# Minibinder design against a DUF2383 domain-containing protein

The target was a DUF2383 domain-containing protein from Botrimarina colliarenosi, and the sequence used may be a single domain of it. The site was a largely helical surface mixing charged, polar and nonpolar side chains. The 92-residue binder faced it with helices 1 and 4.

Target sequence: MDGPPPPAPLVPVPHRVTLRTLRSACCVLRRSFLAYLSHARPYVGPEAAAEEEVLDELIARQEALADRVAAKVQALGGEEPHCDFPAEFTAAHDVSIGYAMRRAAELHQADLVRLRELREEQHDPDADKLLADVVHEAEAIRDQFKLANQPAGAR

Starting binder sequence: MSEEERKKLRLKLILNDAKSSYKHNKKKMSKKVKEFYEKLIKKIEEILDSDEPINSKGVRELLKEGVSIEGIPEELKKEFERGIKWLEKSNQ

The predicted pose of the binder on its target:
Amino acid sequence: MDGPPPPAPLVPVPHRVTLRTLRSACCVLRRSFLAYLSHARPYVGPEAAAEEEVLDELIARQEALADRVAAKVQALGGEEPHCDFPAEFTAAHDVSIGYAMRRAAELHQADLVRLRELREEQHDPDADKLLADVVHEAEAIRDQFKLANQPAGAR
Amino acid sequence: MSEEERKKLRLKLILNDAKSSYKHNKKKMSKKVKEFYEKLIKKIEEILDSDEPINSKGVRELLKEGVSIEGIPEELKKEFERGIKWLEKSNQ
């Protein structure tokens, strides 16, 4: 029963296209710079405890979001993809949390664009609803970055 | 970051998530849930518009109410729980 996947049909099956899209979304979420920061912790001075708490909260939100997408992939009979972090993330050596938060916000914007594109590529109603929720949550995360990264006087 | 700046940041984070969640989910909200969102948003906006020190107790009680409401999304409830903890720290 656990043999290799069946050969692709001559015409793409909507289920298979949906799986490809959801697996791509899972990779975007799992291998974002925000996710990378859970493995490569930035420097946190004593006065930056609030920023560290927000960063940890955003990391957890991103992981929960990826888990939701992965669960749908599994429900459709697929497997979560194995994805690598972009090699350029390792260039973030010995960075402050302020820099890390600003950089994560910038790269998150690109991820958000990609998630919106992935939502538009697929036509399955259940996957569309899931990806709408994913885009909404990613937009909420973007807005949290903006609030957390504002200079204190601007708030 | 000063204690007052921490309170304001946390309230702004909660406010933004609550507004976003309200817009995203309002078509399927019960009347009870919709009234809670509106009450929470109004309360936080009033506090942030005020020049007076933030009264942590009243905000904490409202957040606790939100945690108990079944129709509130789990991620927003987590944000409420984080707010309760931050506001408790601020009273120290």

Nothing was measured: the structures were predicted, and each change in binding was judged from the modelled interface. Every variant was made from the current lead, the best design up to that point, and compared with it.

## The N-terminal half of helix 1

The first edit was K12→R. Binder K12 had rested against target L147 and R155 and hydrogen-bonded to the backbone of R155. Computed binding was essentially unchanged, and the starting design remained the lead. The arginine kept only the L147 contact, suggesting that the link to R155 mattered little.

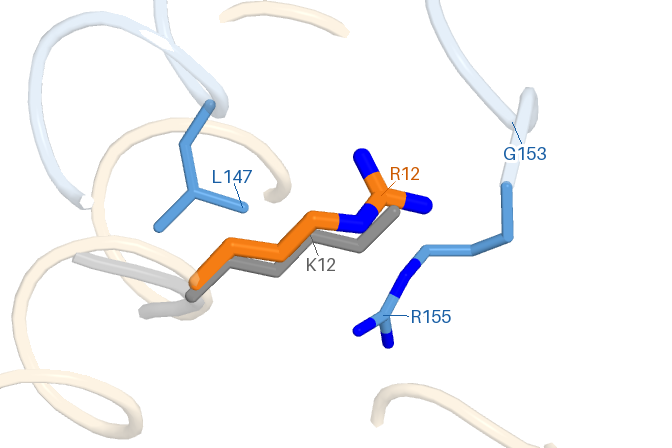
K12→R near target L147, G153 and R155, with the old side chain in gray, the new one in orange and target residues in blue. Dashes in these pictures mark polar contacts in a single prediction; the text follows the consensus of the predictions, so the two can differ.

L9→K and R10→K were tried together. Binder L9 had packed against target L147 and R155, while R10 formed a salt bridge with target E57. Computed binding dropped sharply, and the binder could not be placed reliably. A charge in place of the leucine may have spoiled nonpolar packing, or lysine may have been a poor substitute for arginine's broader charged group.

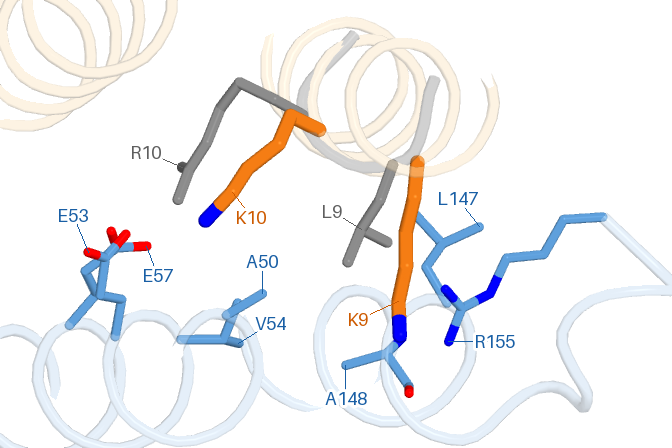
L9→K and R10→K, laid onto the earlier pose, with target residues including E53, E57, L147 and R155.

Another variant paired E5→R with R10→N. Binder E5 had only grazed target A152, whereas R10 held the salt bridge to E57. Computed binding went far down, leaving no dependable pose. Asparagine cannot form that bridge, but the charge reversal at position 5 could also have been responsible.

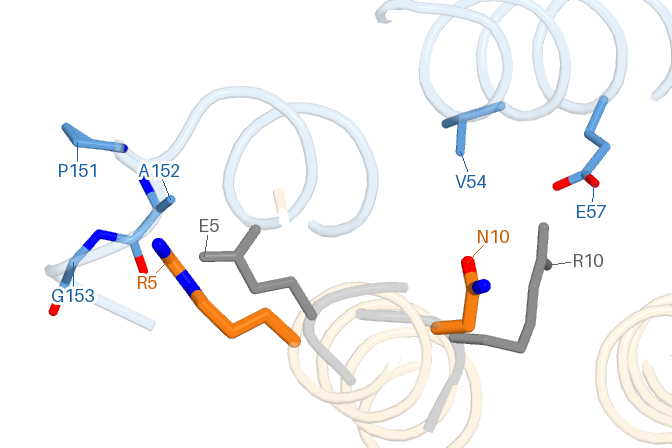
E5→R and R10→N, laid onto the earlier pose, with target V54, E57 and P151 to G153.

E5→Y changed the same peripheral glutamate beside target A152 on its own. The result was a large fall in computed binding. The tyrosine found no stable partner, binder K8 came near the similarly charged target R155, and binder K12 lost its hydrogen bond. These small shifts did not readily explain so large an effect.

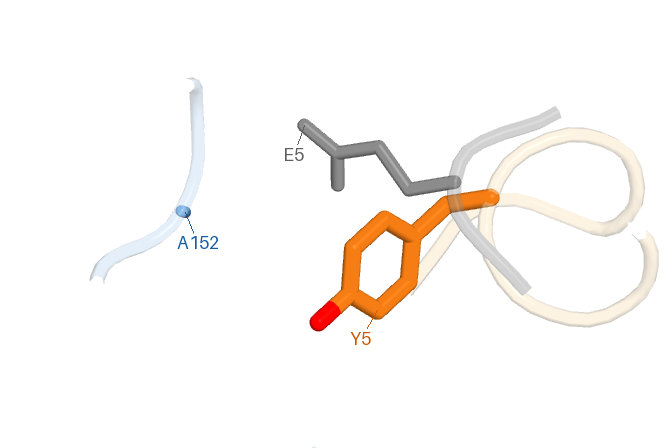
E5→Y beside target A152.

K12→R was then combined with L13→M. Binder K12 had contacted target L147 and R155, and L13 had packed against target Q144 and L147, with a backbone hydrogen bond to Q144. Computed binding went up, and the variant became the lead with both edits. R12 lay against L147 and R155, while M13 preserved the leucine's contacts and also reached target V54. Since K12→R alone had been neutral, the gain probably came from methionine, whose longer, flexible chain could span this nonpolar patch.

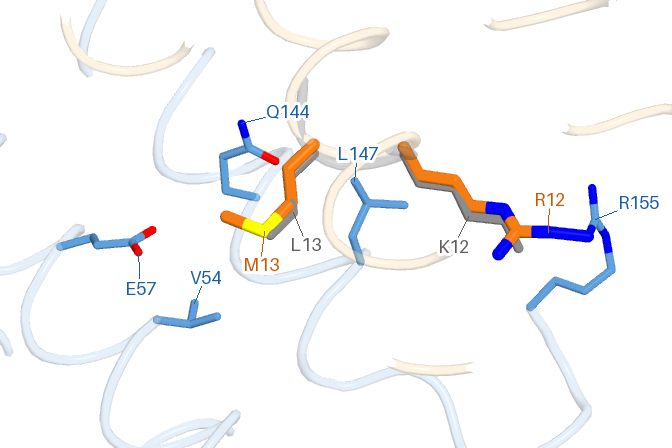
K12→R and L13→M with target V54, E57, Q144, L147 and R155.

## Helix 1 around target R61 and L147

D17→S replaced a binder aspartate that had formed a salt bridge with target R61 and a hydrogen bond with target Q144. Computed binding went down. Serine still bonded to Q144, and binder E79 began to do so too, but the bridge was gone. A negative charge facing R61 therefore appeared to supply something a hydroxyl could not.

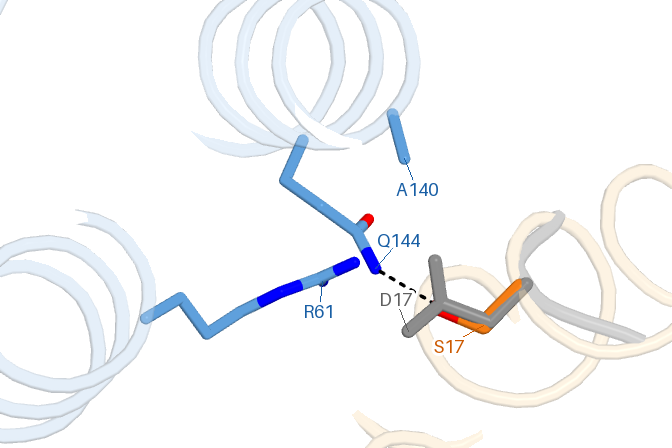
D17→S with target R61, A140 and Q144.

L9→M altered the binder leucine lying against target L147. This lowered computed binding. Methionine touched target A148 instead, while binder R12 and N16 lost their packing on target R155 and L147, respectively, and binder R82 lost its salt bridge to target E57. Shape seemed to matter here as well as hydrophobicity.

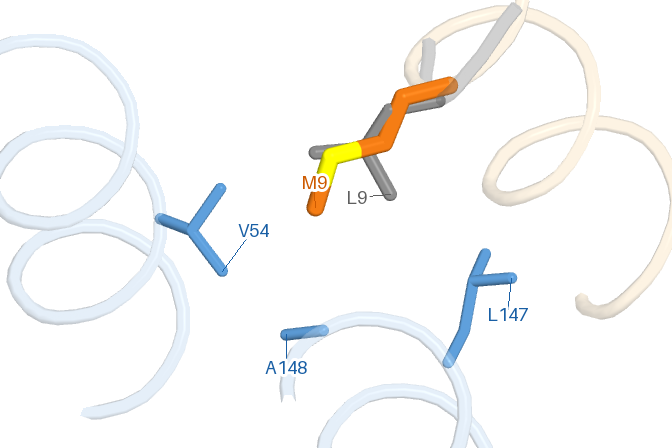
L9→M with target V54, L147 and A148.

L9→V was paired with M13→F. Both original binder residues had touched target L147, and M13 had also met V54 and Q144. Computed binding fell steeply, and no trustworthy pose emerged. Valine may have been too short or the phenylalanine ring too bulky, but the variant could not separate these explanations.

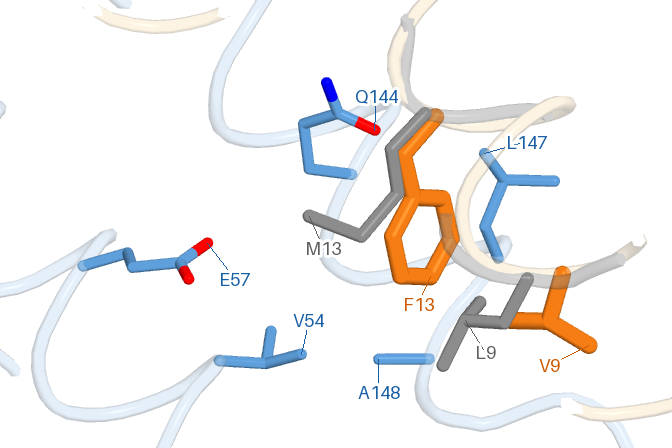
L9→V and M13→F, laid onto the earlier pose, with target V54, E57, Q144, L147 and A148.

L9→N put a small polar side chain where the binder's leucine had met target L147. Computed binding went down by a wide margin. The binder adopted a different pose, with N9 against target H123. Along with the other substitutions here, this suggested that leucine's fit against L147 helped hold the binder in place.

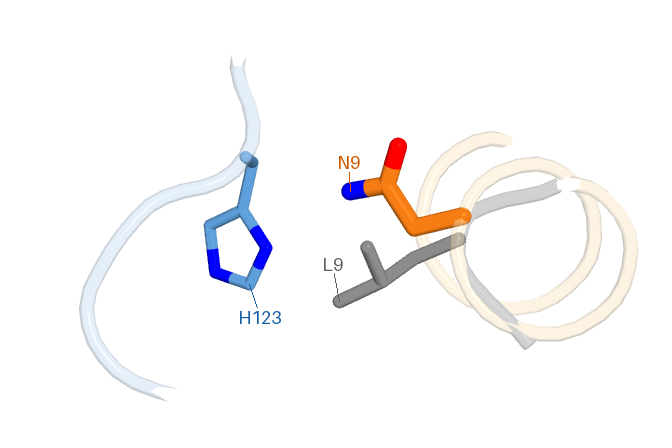
L9→N near target H123, with the old binder laid onto the new pose.

## The interface edges and helix 4

R6→Q and E75→R changed binder residues that had only brushed target A50 and E137, respectively. Computed binding declined. Q6 packed against A50, and binder R10 gained a salt bridge to target E53. R75 paired with E137 but also sat near target R61, where repulsion may have outweighed the gains, although neither edit was tested alone.

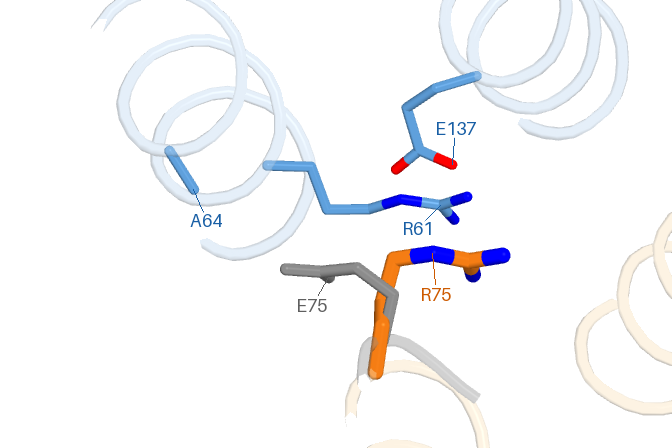
E75→R with target R61, A64 and E137.

N25→Y, in helix 1, came with I72→L, in a loop. Neither original binder residue had touched the target consistently. Computed binding rose, and both edits entered the lead. Y25 lay against target D133, while L72 still had no lasting contact. Binder H24 gained packing on target A132, binder E75 settled against target R68, and binder R10 switched from target E57 to E53. Like-charge approaches of binder K28 to target K129 and binder E79 to target E57 disappeared. The ring may have helped seat the helix, or the loop edit may have acted indirectly.

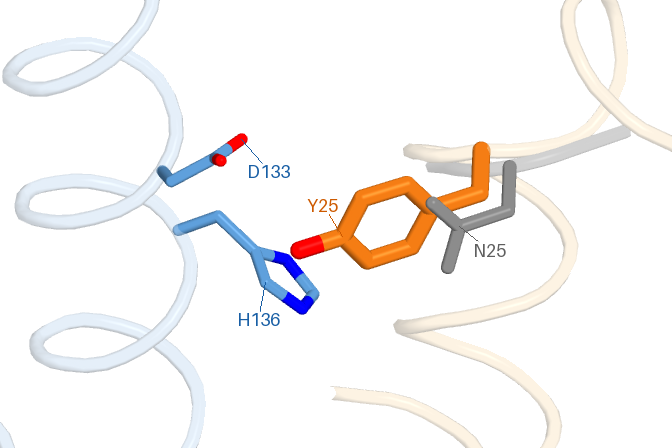
N25→Y with target D133 and H136.

The next variant carried R10→E and E75→D. In the lead, binder R10 formed a salt bridge with target E53, and binder E75 both packed against and charge-paired with target R68. Computed binding plunged, and the binder's placement became uncertain. Glutamate at position 10 would probably be repelled by E53 and E57, though the shorter aspartate might also have weakened the R68 pairing.

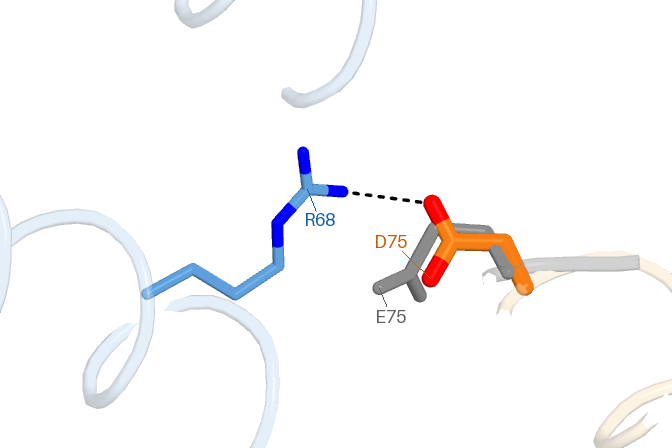
E75→D beside target R68.

E75→W was tried with W86→N. Binder E75 had been paired with target R68, and W86 had rested on target E57. Computed binding held about level, so the lead was retained. W75 spread across target A64, L65, R68 and E137, N86 hydrogen-bonded to E57, and binder R10 returned from E53 to E57. Broader packing may have compensated for the lost R68 salt bridge, or the edits may have offset each other.

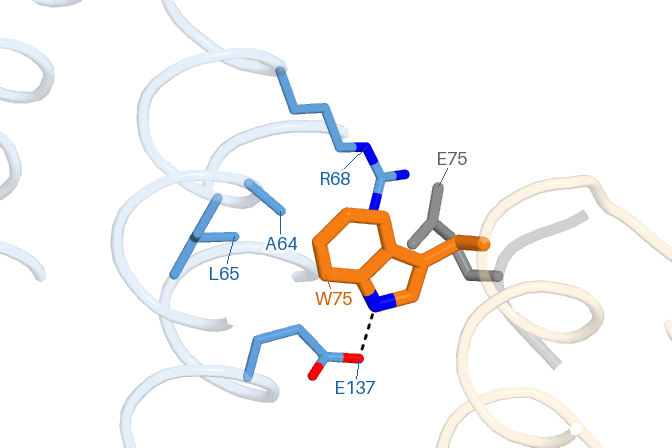
E75→W with target A64, L65, R68 and E137.

## Contacts with target D133, E57 and R61

H24→S was combined with the reversion Y25→N. Binder H24 had packed against target A132 and H136 and hydrogen-bonded to target D133, which Y25 also touched. Computed binding went down heavily. S24 retained only H136, N25 had no regular partner, and binder E75 and R82 lost their packing on target R68 and R61. Removing both rings probably loosened this end of the interface, though their separate shares remained unknown.

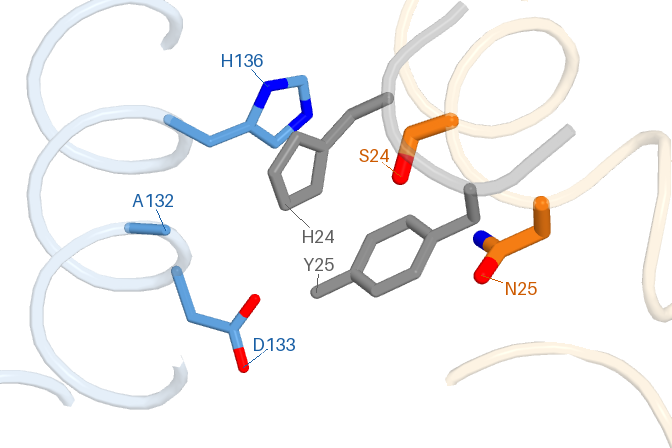
H24→S and Y25→N with target A132, D133 and H136.

W86→K replaced the binder tryptophan that lay against target E57. Computed binding increased, making this variant the lead. Lysine formed a salt bridge with E57, and that charge match likely suited the acidic surface better than an aromatic ring. The gain came even though binder N16 lost contact with target L147, and binder D17 and K28 sat near like charges on target E57 and K129.

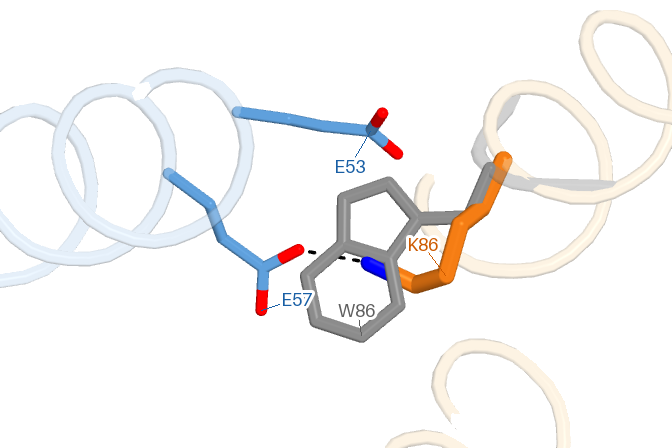
W86→K with target E53 and E57.

D17→Q and R82→I each removed a binder charge. D17 had bridged to target R61 and hydrogen-bonded to target Q144, close to E57. R82 had packed against target E57 and R61, forming a salt bridge with E57. Computed binding suffered a large drop. Q17 hydrogen-bonded to target R61 and E137, and I82 still touched E57, but both salt bridges were lost. As with serine at position 17, neutral contacts apparently failed to replace charge pairing, although the edits could not be weighed separately.

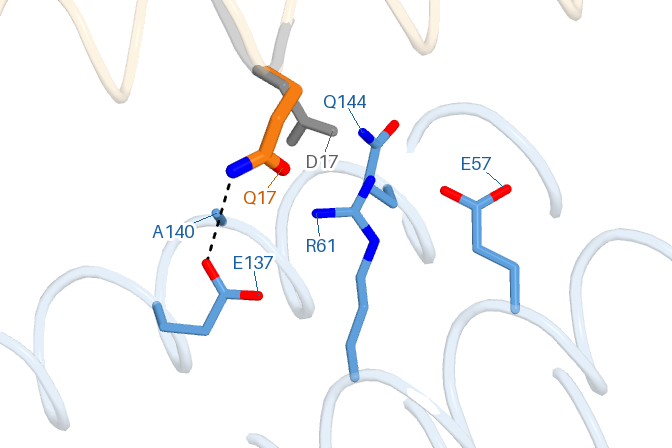
D17→Q with target E57, R61, E137, A140 and Q144.

## The resulting interface

The best design carried K12→R, L13→M, N25→Y, I72→L and W86→K. Its computed binding was far above that of the starting design, and its interface was predicted with confidence.

Final binder sequence: MSEEERKKLRLRMILNDAKSSYKHYKKKMSKKVKEFYEKLIKKIEEILDSDEPINSKGVRELLKEGVSIEGLPEELKKEFERGIKKLEKSNQ

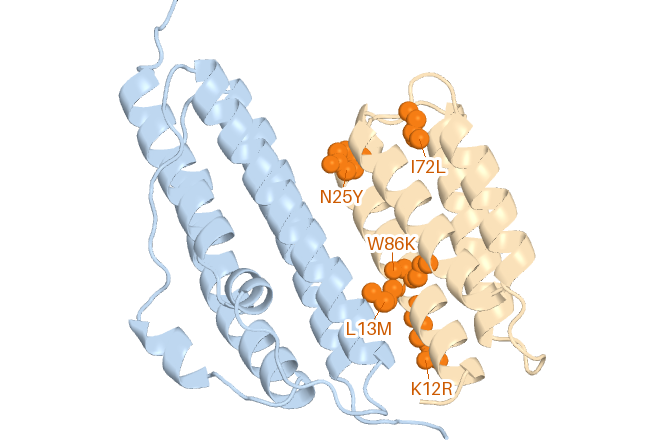
The final complex, with the target in pale blue, the binder in pale orange and side chains that differ from the start as orange spheres.

## What the predictions favored

The predictions favored well-fitted nonpolar side chains around target V54 and L147: leucine at binder position 9 and flexible methionine at 13. Position 12 accepted lysine or arginine.

Beside that patch, they favored complementary charges. Binder R10, R82 and K86 faced the acidic target E53 and E57, while binder D17 paired with target R61 and hydrogen-bonded to Q144. Binder E75 paired with target R68, although tryptophan was tolerated there alongside another edit.

Toward target A132, D133 and H136, the favored design used binder S20 and H24 for hydrogen bonds and H24 for packing. Y25 and L72 were favored as a pair, though neither held a steady target contact in the final model.

The predictions argued against replacing binder L9, neutralizing D17, putting tyrosine at position 5 or shrinking H24 and Y25 together. Every variant that replaced R10 also fared much worse, though each carried a second edit. Nearby like charges were tolerated in places, and removing them at the cost of a salt bridge was not favored.